Q: The target is an SRPBCC family protein from Actinomycetes, possibly one domain of it.

Target sequence: MPGQPPSVAASDKQVTEPVLEDGIEIDAPIDRVWALVKDVRRMPDWSPQVRSTRLRSGYLEIASGAQFTSLNSEAGLDWTTHGEIVRCTAERELAFRIEENWVIWSFLLERTESGGTRLTQRRETPDGISPLSKKLTETYLGGYEAFTASMRAGMRQTLENIKAEAERGGSI

Starting minibinder: DDEKKFKVIKIVLESLYDRLKKAGKDTTEVEEMLEKFKKAETSDEKKELYKEGKALVERIADENGLYFSERPGQ

Co-folded model of the target and the binder:
């Protein structure tokens, strides 16, 4: 069977965060958009906090199970995250889980009727949020609302940067 | 700022303690660091302890294959 949609067991005892989702329409063919978003090593090109992303030693390809490390910096704080690609279905979905907090980030692609691409970015916690991440969010300056606003702003910037790059490479 | 960083890394140290304890691993170094955090009074003490605490977290987490971050949810 090709990649299955996420199967979620009932997990009402886990601490979860609300799903965040944003989308953008890109005037570029889906194969072009896929080439950009499938490669987690390109995250520094899209996401303002990511300084670098490298596949972990022993991984050569972008595929389910591939592990990577990101170095991040924002507002005077530097931190490292470790991710694993959990779903990789060509021209449909790239999803990865962050080991520090258990968040799953995903990009979802659909063809539009005009021949372009609808790109959706999603942040969800189907495995819950790690206890440390929950505690850190509770202490976030400006509270949960400011944290969520920061996430939504980063997601929008990521989508806009991908759109700009995809449309720059297009020929009409 | 220095006071926020000190508070955040203390939370990370406490989480590390809990993970080591549940895994039946040695918690001595983390306990000793947390006692130093308890006694800190001045801004300069907290700034220095932040550096020491962060280095300890990074080393022990690496030695035990654990993943800890000072940043929530990203």
């Amino acid at each position: 069977m090709p990649g299955q949609p996420p199967s979620v067991a009932a997990s009402d005892k886990q601490v979860t965060e609300p799903v965040l989702e944003d989308g953008i329409e890109i005037d570029a063919p889906i194969d072009r958009v896929w080439a950009l978003v499938k490669d987690v090593r390109r995250m520094p090109d899209w996401s303002p906090q990511v300084r670098s992303t490298r596949l972990r030693s022993g991984y050569l390809e972008i595929a389910s199970g591939a592990q990577f490390t990101s170095l991040n910096s924002e507002a005077g704080l530097d931190w490292t995250t470790h991710g694993e690609i959990v779903r990789c279905t060509a021209e449909r979905e790239l999803a990865f889980r962050i080991e520090e907090n258990w968040v799953i980030w995903s990009f979802l692609l659909e063809r539009t009727e005009s021949g372009g691409t609808r790109l959706t970015q999603r942040r969800e916690t189907p495995d819950g949020i790690s206890p440390l991440s929950k505690k850190l969010t509770e202490t976030y300056l400006g509270g949960y609302e400011a944290f969520t606003a920061s996430m939504r702003a980063g997601m929008r910037q990521t989508l806009e940067n991908i759109k700009a790059e995809a449309e720059r490479g297009g020929s009409i | 700022d220095d006071e926020k960083k000190f508070k955040v890394i203390k939370i990370v140290l406490e989480s590390l303690y809990d993970r080591l304890k549940k895994a039946g691993k040695d918690t001595t170094e983390v306990e000793e660091m947390l006692e130093k955090f308890k006694k800190a009074e001045t801004s300069d003490e907290k700034k220095e302890l932040y550096k020491e605490g962060k280095a300890l977290v990074e080393r022990i987490a690496d030695e035990n294959g654990l993943y800890f971050s000072e940043r929530p949810g990203q």

A: All structures and binding outcomes here are a model's predictions, with nothing measured at the bench.

Q: The first round swaps S15→Y in the binder's first helix. What happens?

A: Predicted affinity falls, so the starting design remains the reference, the best so far and the base for the next swap. Tyrosine rests against target L132, as serine does, but binder V12 loses that same leucine and binder E70 loses target L77. The larger ring may unsettle the fit in this version of the binder.

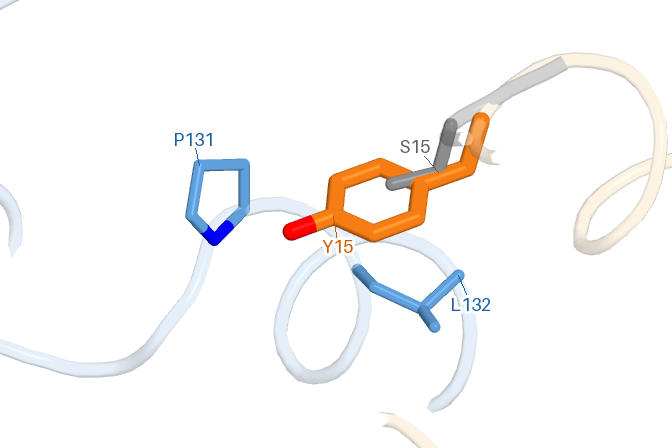
Binder swap S15→Y beside target P131 and L132, with the old side chain gray, the new one orange and target residues blue. Dashes in these pictures mark polar contacts in a single prediction; the text follows the consensus of the predictions, so the two can differ.

Q: What about V8→I in the first helix, together with R71→H in the binder's tail loop?

A: The pair raises predicted affinity and becomes the reference. Binder V8 only grazes target L136, whereas the longer isoleucine lies against target Y140. Histidine trades arginine's salt bridge to target E74 for a hydrogen bond, keeps target L77 and W79, and adds Y140. Nearby, binder P72 gains a backbone hydrogen bond to target N101, while binder G73 loses its bonds to target R123 and S133. Better packing around the target's tyrosine may explain the gain, but neither swap can be credited alone.

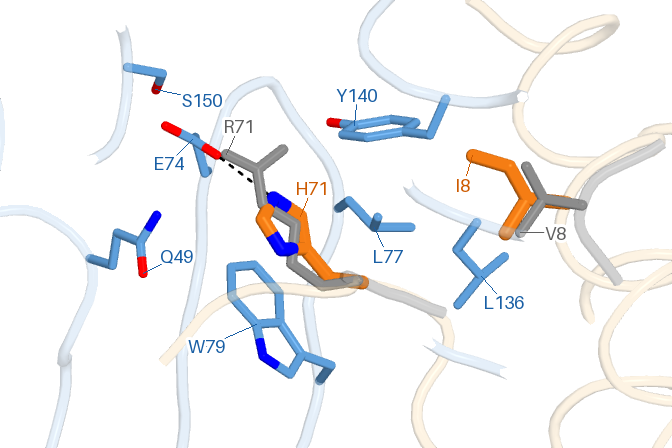
Binder swaps V8→I and R71→H, with target E74, L77, W79, L136 and Y140.

Q: And H71→N, at that same tail position?

A: Predicted affinity falls sharply, and histidine stays. The variant has no reliably predicted placement on the target, so its contacts cannot be read. Asparagine can form hydrogen bonds but has no ring, which suggests that histidine's packing against target L77, W79 and Y140 matters alongside its bond to E74.

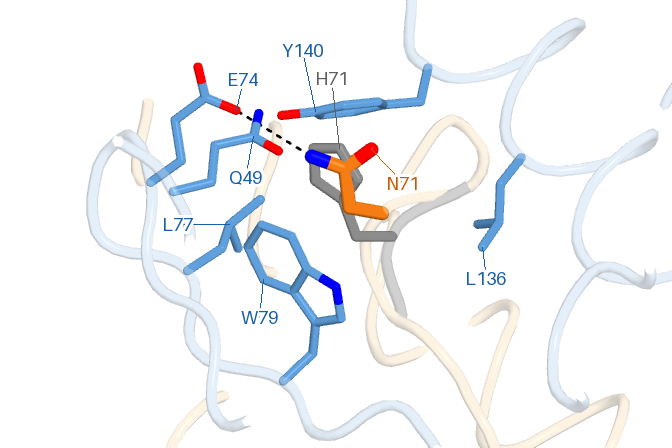
Binder swap H71→N, with target E74, L77, W79 and Y140.

Q: How does F68→L, earlier in the tail, fare?

A: Predicted affinity rises, and leucine joins the reference. Both side chains touch target L132, and the only other change is that binder Q74 loses a backbone hydrogen bond to target W105. The smaller, branched side chain may fit more comfortably, though the contacts themselves don't explain the gain.

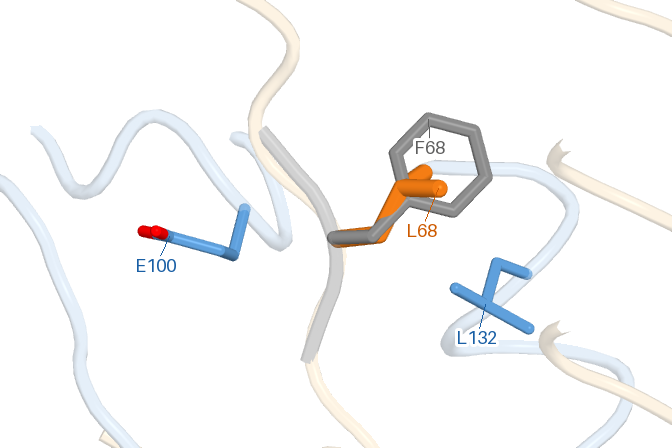
Binder swap F68→L near target E100 and L132.

Q: The next round pairs S15→Y with K25→R, in the loop after the binder's first helix. What is the result?

A: A rise in predicted affinity, so both carry forward. Binder position 15 touches target L132 before and after, and position 25 has no lasting contact either way. Binder S69 loses target W79 and binder P72 loses target L136, which hardly accounts for an improvement. Since tyrosine alone is unfavorable in the starting design, the difference could come from the arginine or from the swaps adopted in between.

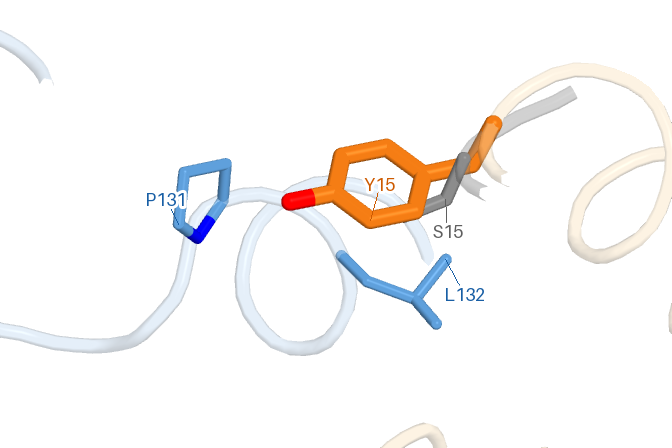
Binder swap S15→Y next to target P131 and L132.

Q: What does L66→I do, in the loop leading into the binder's tail?

A: It lowers predicted affinity and is dropped. Neither residue holds a steady contact with the target, yet binder L68 loses target L132, while binder Y67 gains a hydrogen bond to target R56 and binder S69 regains target W79. Isoleucine branches closer to the backbone, so it may alter how the tail lies.

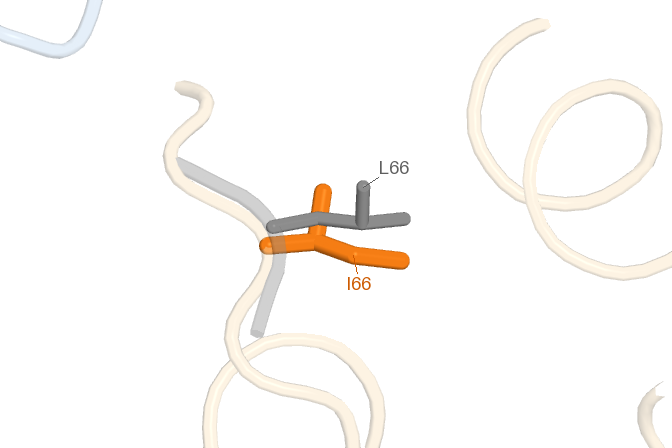
Binder swap L66→I, with no target residue close enough to draw.

Q: And E70→S, in the middle of the tail?

A: Predicted affinity falls a long way, so glutamate stays. Binder E70 lies along target L77, while serine just brushes target D78, W79 and L136. Binder S69 also loses target E100, and binder P72 loses its backbone bond to target N101. Glutamate's longer carbon stem probably supplies packing that helps seat its neighbors.

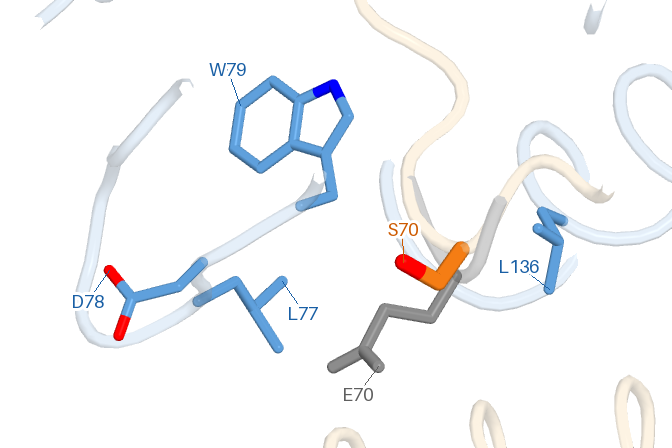
Binder swap E70→S, with target L77, D78, W79 and L136.

Q: K38→E reverses a charge in the binder's second helix. Does it matter?

A: Predicted affinity is essentially unchanged, and the reference keeps lysine. Neither side chain engages the target steadily, which probably explains why either charge is tolerated.

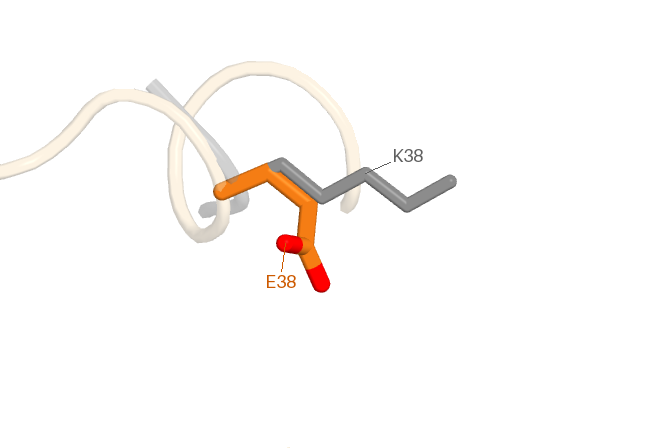
Binder swap K38→E, with no target residue near enough to show.

Q: What comes of F37→H in the second helix, combined with H71→N in the tail?

A: A steep fall in predicted affinity, and neither is kept. Binder position 37 has no persistent target contact with either residue. Binder N71 still touches target W79 but lacks histidine's hydrogen bond to target E74. Binder E70 also leaves target L77, and binder G73 loses its backbone bond to target W79. Given its effect alone, H71→N is the likely cause, though F37→H may contribute.

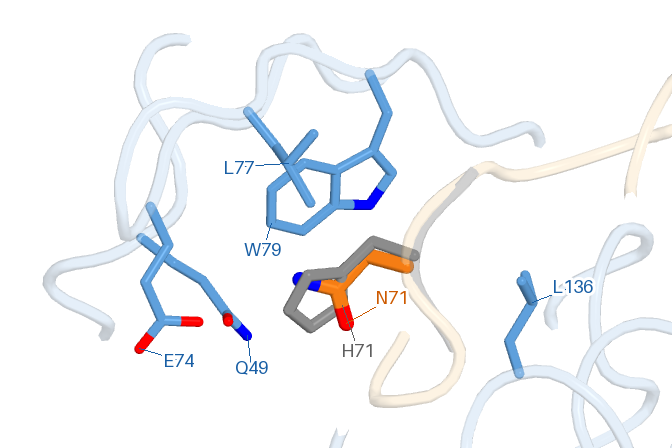
Binder swap H71→N among target E74, L77, W79 and L136.

Q: How about E70→N in the tail?

A: Predicted affinity drops far below the reference, which stands. Like serine, asparagine gives up target L77 and only skims D78, W79 and L136. New contacts, including binder I11 with target K135, don't compensate. Both replacements are shorter than glutamate and uncharged, so reach, charge or both could matter.

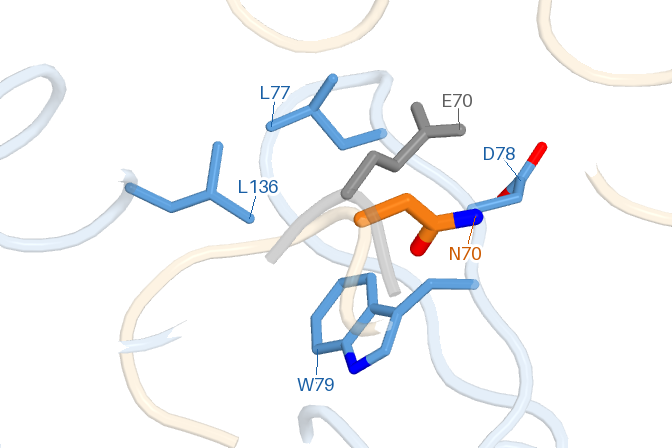
Binder swap E70→N near target L77, D78, W79 and L136.

Q: This round combines Y15→S in the first helix with Q74→F at the binder's tip. Which way does it go?

A: Predicted affinity falls, and both are discarded. Serine still touches target L132. Binder Q74 has only glancing contacts, whereas phenylalanine settles against target Q49, V50 and W105, with backbone hydrogen bonds to target N72, W79 and T81. Those richer contacts don't explain the loss, and their effect can't be separated from that of removing the tyrosine.

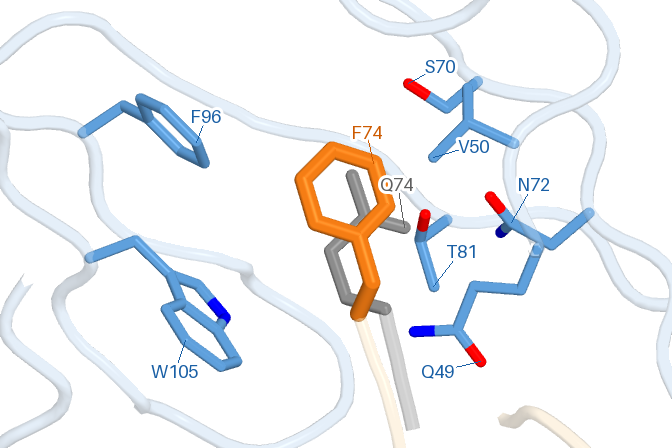
Binder swap Q74→F, with target Q49, V50, N72, T81 and W105.

Q: And R19→Q, further along the first helix?

A: Predicted affinity holds about level, so arginine remains. Neither residue has a stable target contact. Binder I8 picks up target L77, with no evident benefit.

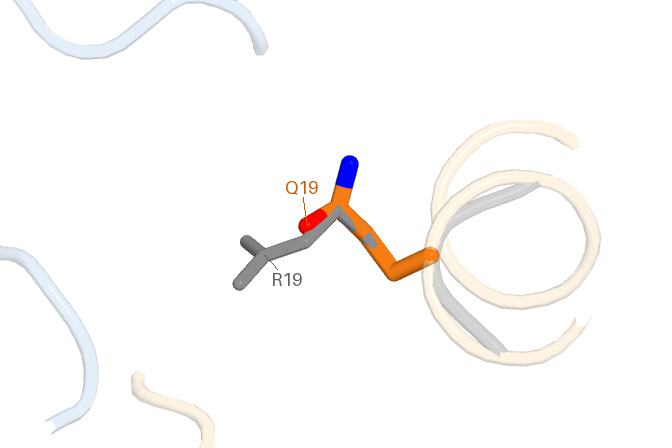
Binder swap R19→Q, with no target residue within drawing range.

Q: What happens with Q74→R at the tip?

A: Predicted affinity falls, leaving glutamine in place. Unlike the loosely engaged glutamine, arginine forms a salt bridge with target E74, hydrogen bonds to target S150 and leans on target Q49, W79 and M151. However, binder G73 loses its backbone bond to target W79. A bulky tip may cost more to accommodate than it returns, a reading that also fits the phenylalanine round.

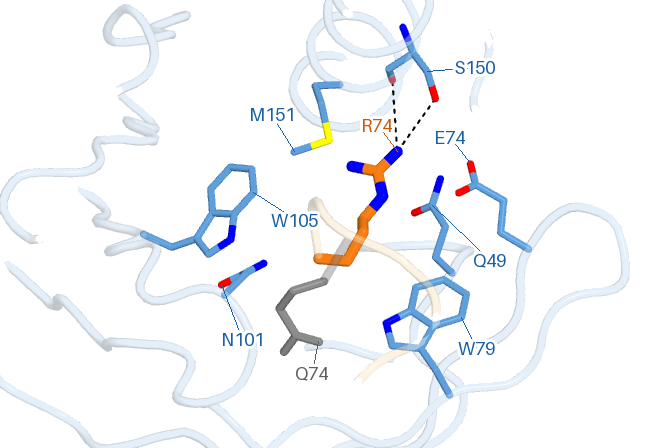
Binder swap Q74→R, with target Q49, E74, W79, S150 and M151.

Q: How do I8→V and Y15→T, both in the first helix, work out?

A: Together they lower predicted affinity, and the reference is unchanged. Valine keeps target Y140 and threonine keeps target L132, while binder I11 loses target T139 and gains K135. The smaller side chains may cover this hydrophobic surface less fully, but their separate effects are unknown.

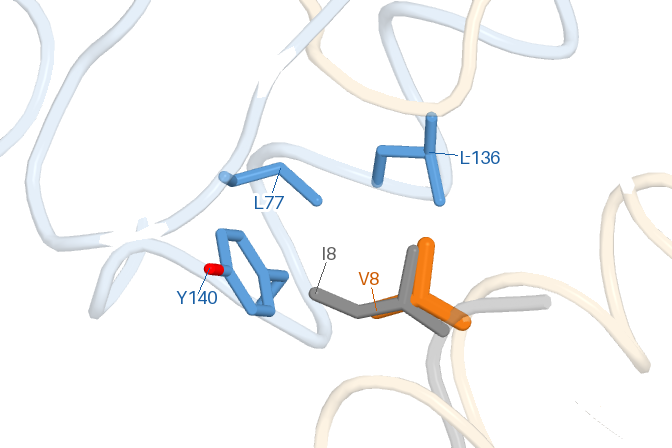
Binder swap I8→V beside target L77, L136 and Y140.

Q: And Y15→D in that helix, with S69→I in the tail?

A: Predicted affinity falls heavily, so neither is adopted. Aspartate still meets target L132, placing a charge against a hydrophobic side chain. Isoleucine keeps serine's contact with target E100 and adds target L132 and S133. Meanwhile binder V12 loses target L132, binder E70 loses target L77, and binder P72 loses its bond to target N101. The charge, crowding in the tail or both could be responsible.

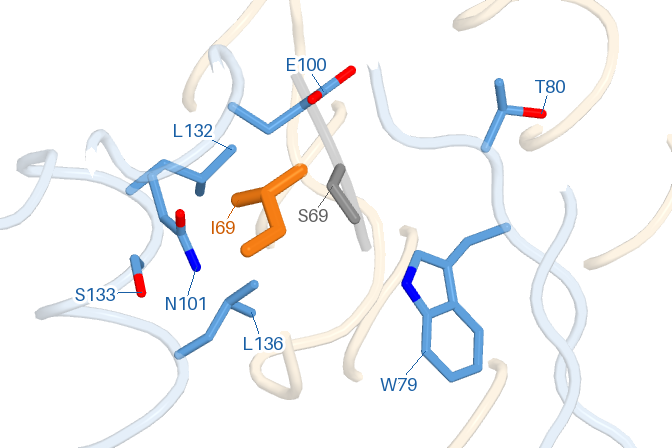
Binder swap S69→I, with target E100, N101, L132 and S133.

Q: What is the effect of L68→Q in the tail?

A: Predicted affinity falls, and leucine is retained. Glutamine also reaches target L132, but its polar amide is probably a poorer partner for that hydrocarbon side chain. Among other shifts, binder I11 loses target T139 and binder P72 loses target T137.

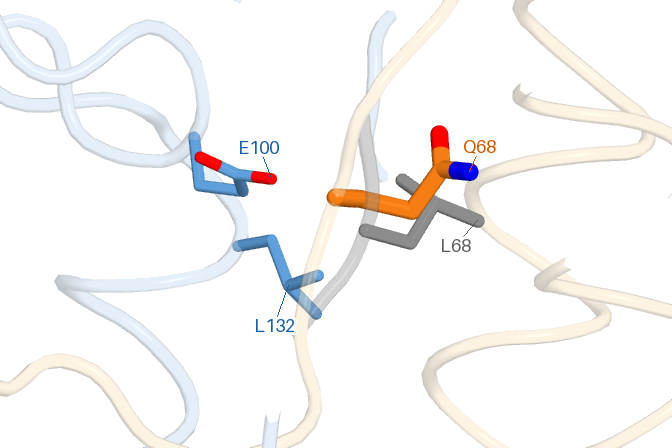
Binder swap L68→Q beside target E100 and L132.

Q: What about I8→D in the first helix, with G73→N in the tail?

A: Predicted affinity falls steeply, and the reference stays. No dependable bound arrangement emerges, so new contacts are unknown. In the reference, binder I8 rests on target Y140 and binder G73 makes a backbone hydrogen bond to target W79. Aspartate may spoil the hydrophobic contact, and asparagine may not fit where glycine does, but this round can't distinguish the two.

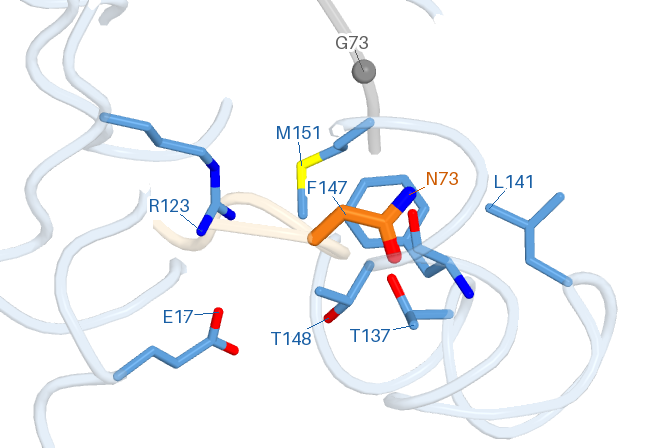
Binder swap G73→N laid onto the reference's pose, with target R123, T137, L141, F147 and M151.

Q: Which design comes out best overall?

A: The one carrying V8→I, S15→Y, K25→R, F68→L and R71→H. Its predicted affinity is far above the starting design's, and its interface is modelled with confidence.

Final sequence: DDEKKFKIIKIVLEYLYDRLKKAGRDTTEVEEMLEKFKKAETSDEKKELYKEGKALVERIADENGLYLSEHPGQ

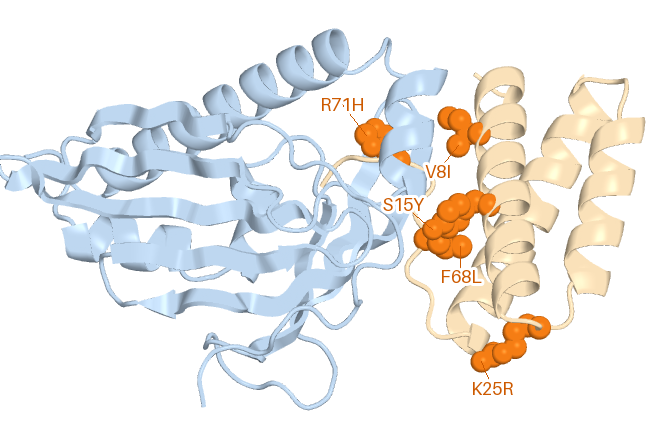
The whole final complex, with the target pale blue, the binder pale orange and side chains that differ from the start as orange spheres.

Q: So what does this target want from a binder?

A: The predictions favor a hydrophobic helix face paired with a closely fitted tail. On the helix, binder I8, I11, V12 and Y15 cover target L132, L136, T139 and Y140. Sizeable uncharged residues look preferable at binder positions 8 and 15, although that evidence comes from paired swaps, and tyrosine is unfavorable in the starting design.

In the binder's tail, they favor leucine at 68 against target L132, glutamate at 70 along target L77, and histidine at 71, which bonds to target E74 while resting on W79. Binder P72 and G73 add backbone hydrogen bonds to target N101 and W79, respectively.

The predictions argue most clearly against serine or asparagine at binder position 70 and asparagine at 71, then against isoleucine at 66, glutamine at 68 and arginine at 74. Paired swaps also cast doubt on aspartate in the helix face and on added bulk at 69, 73 or 74. Extra contacts alone are a poor guide here, since several variants gain them and still lose predicted affinity.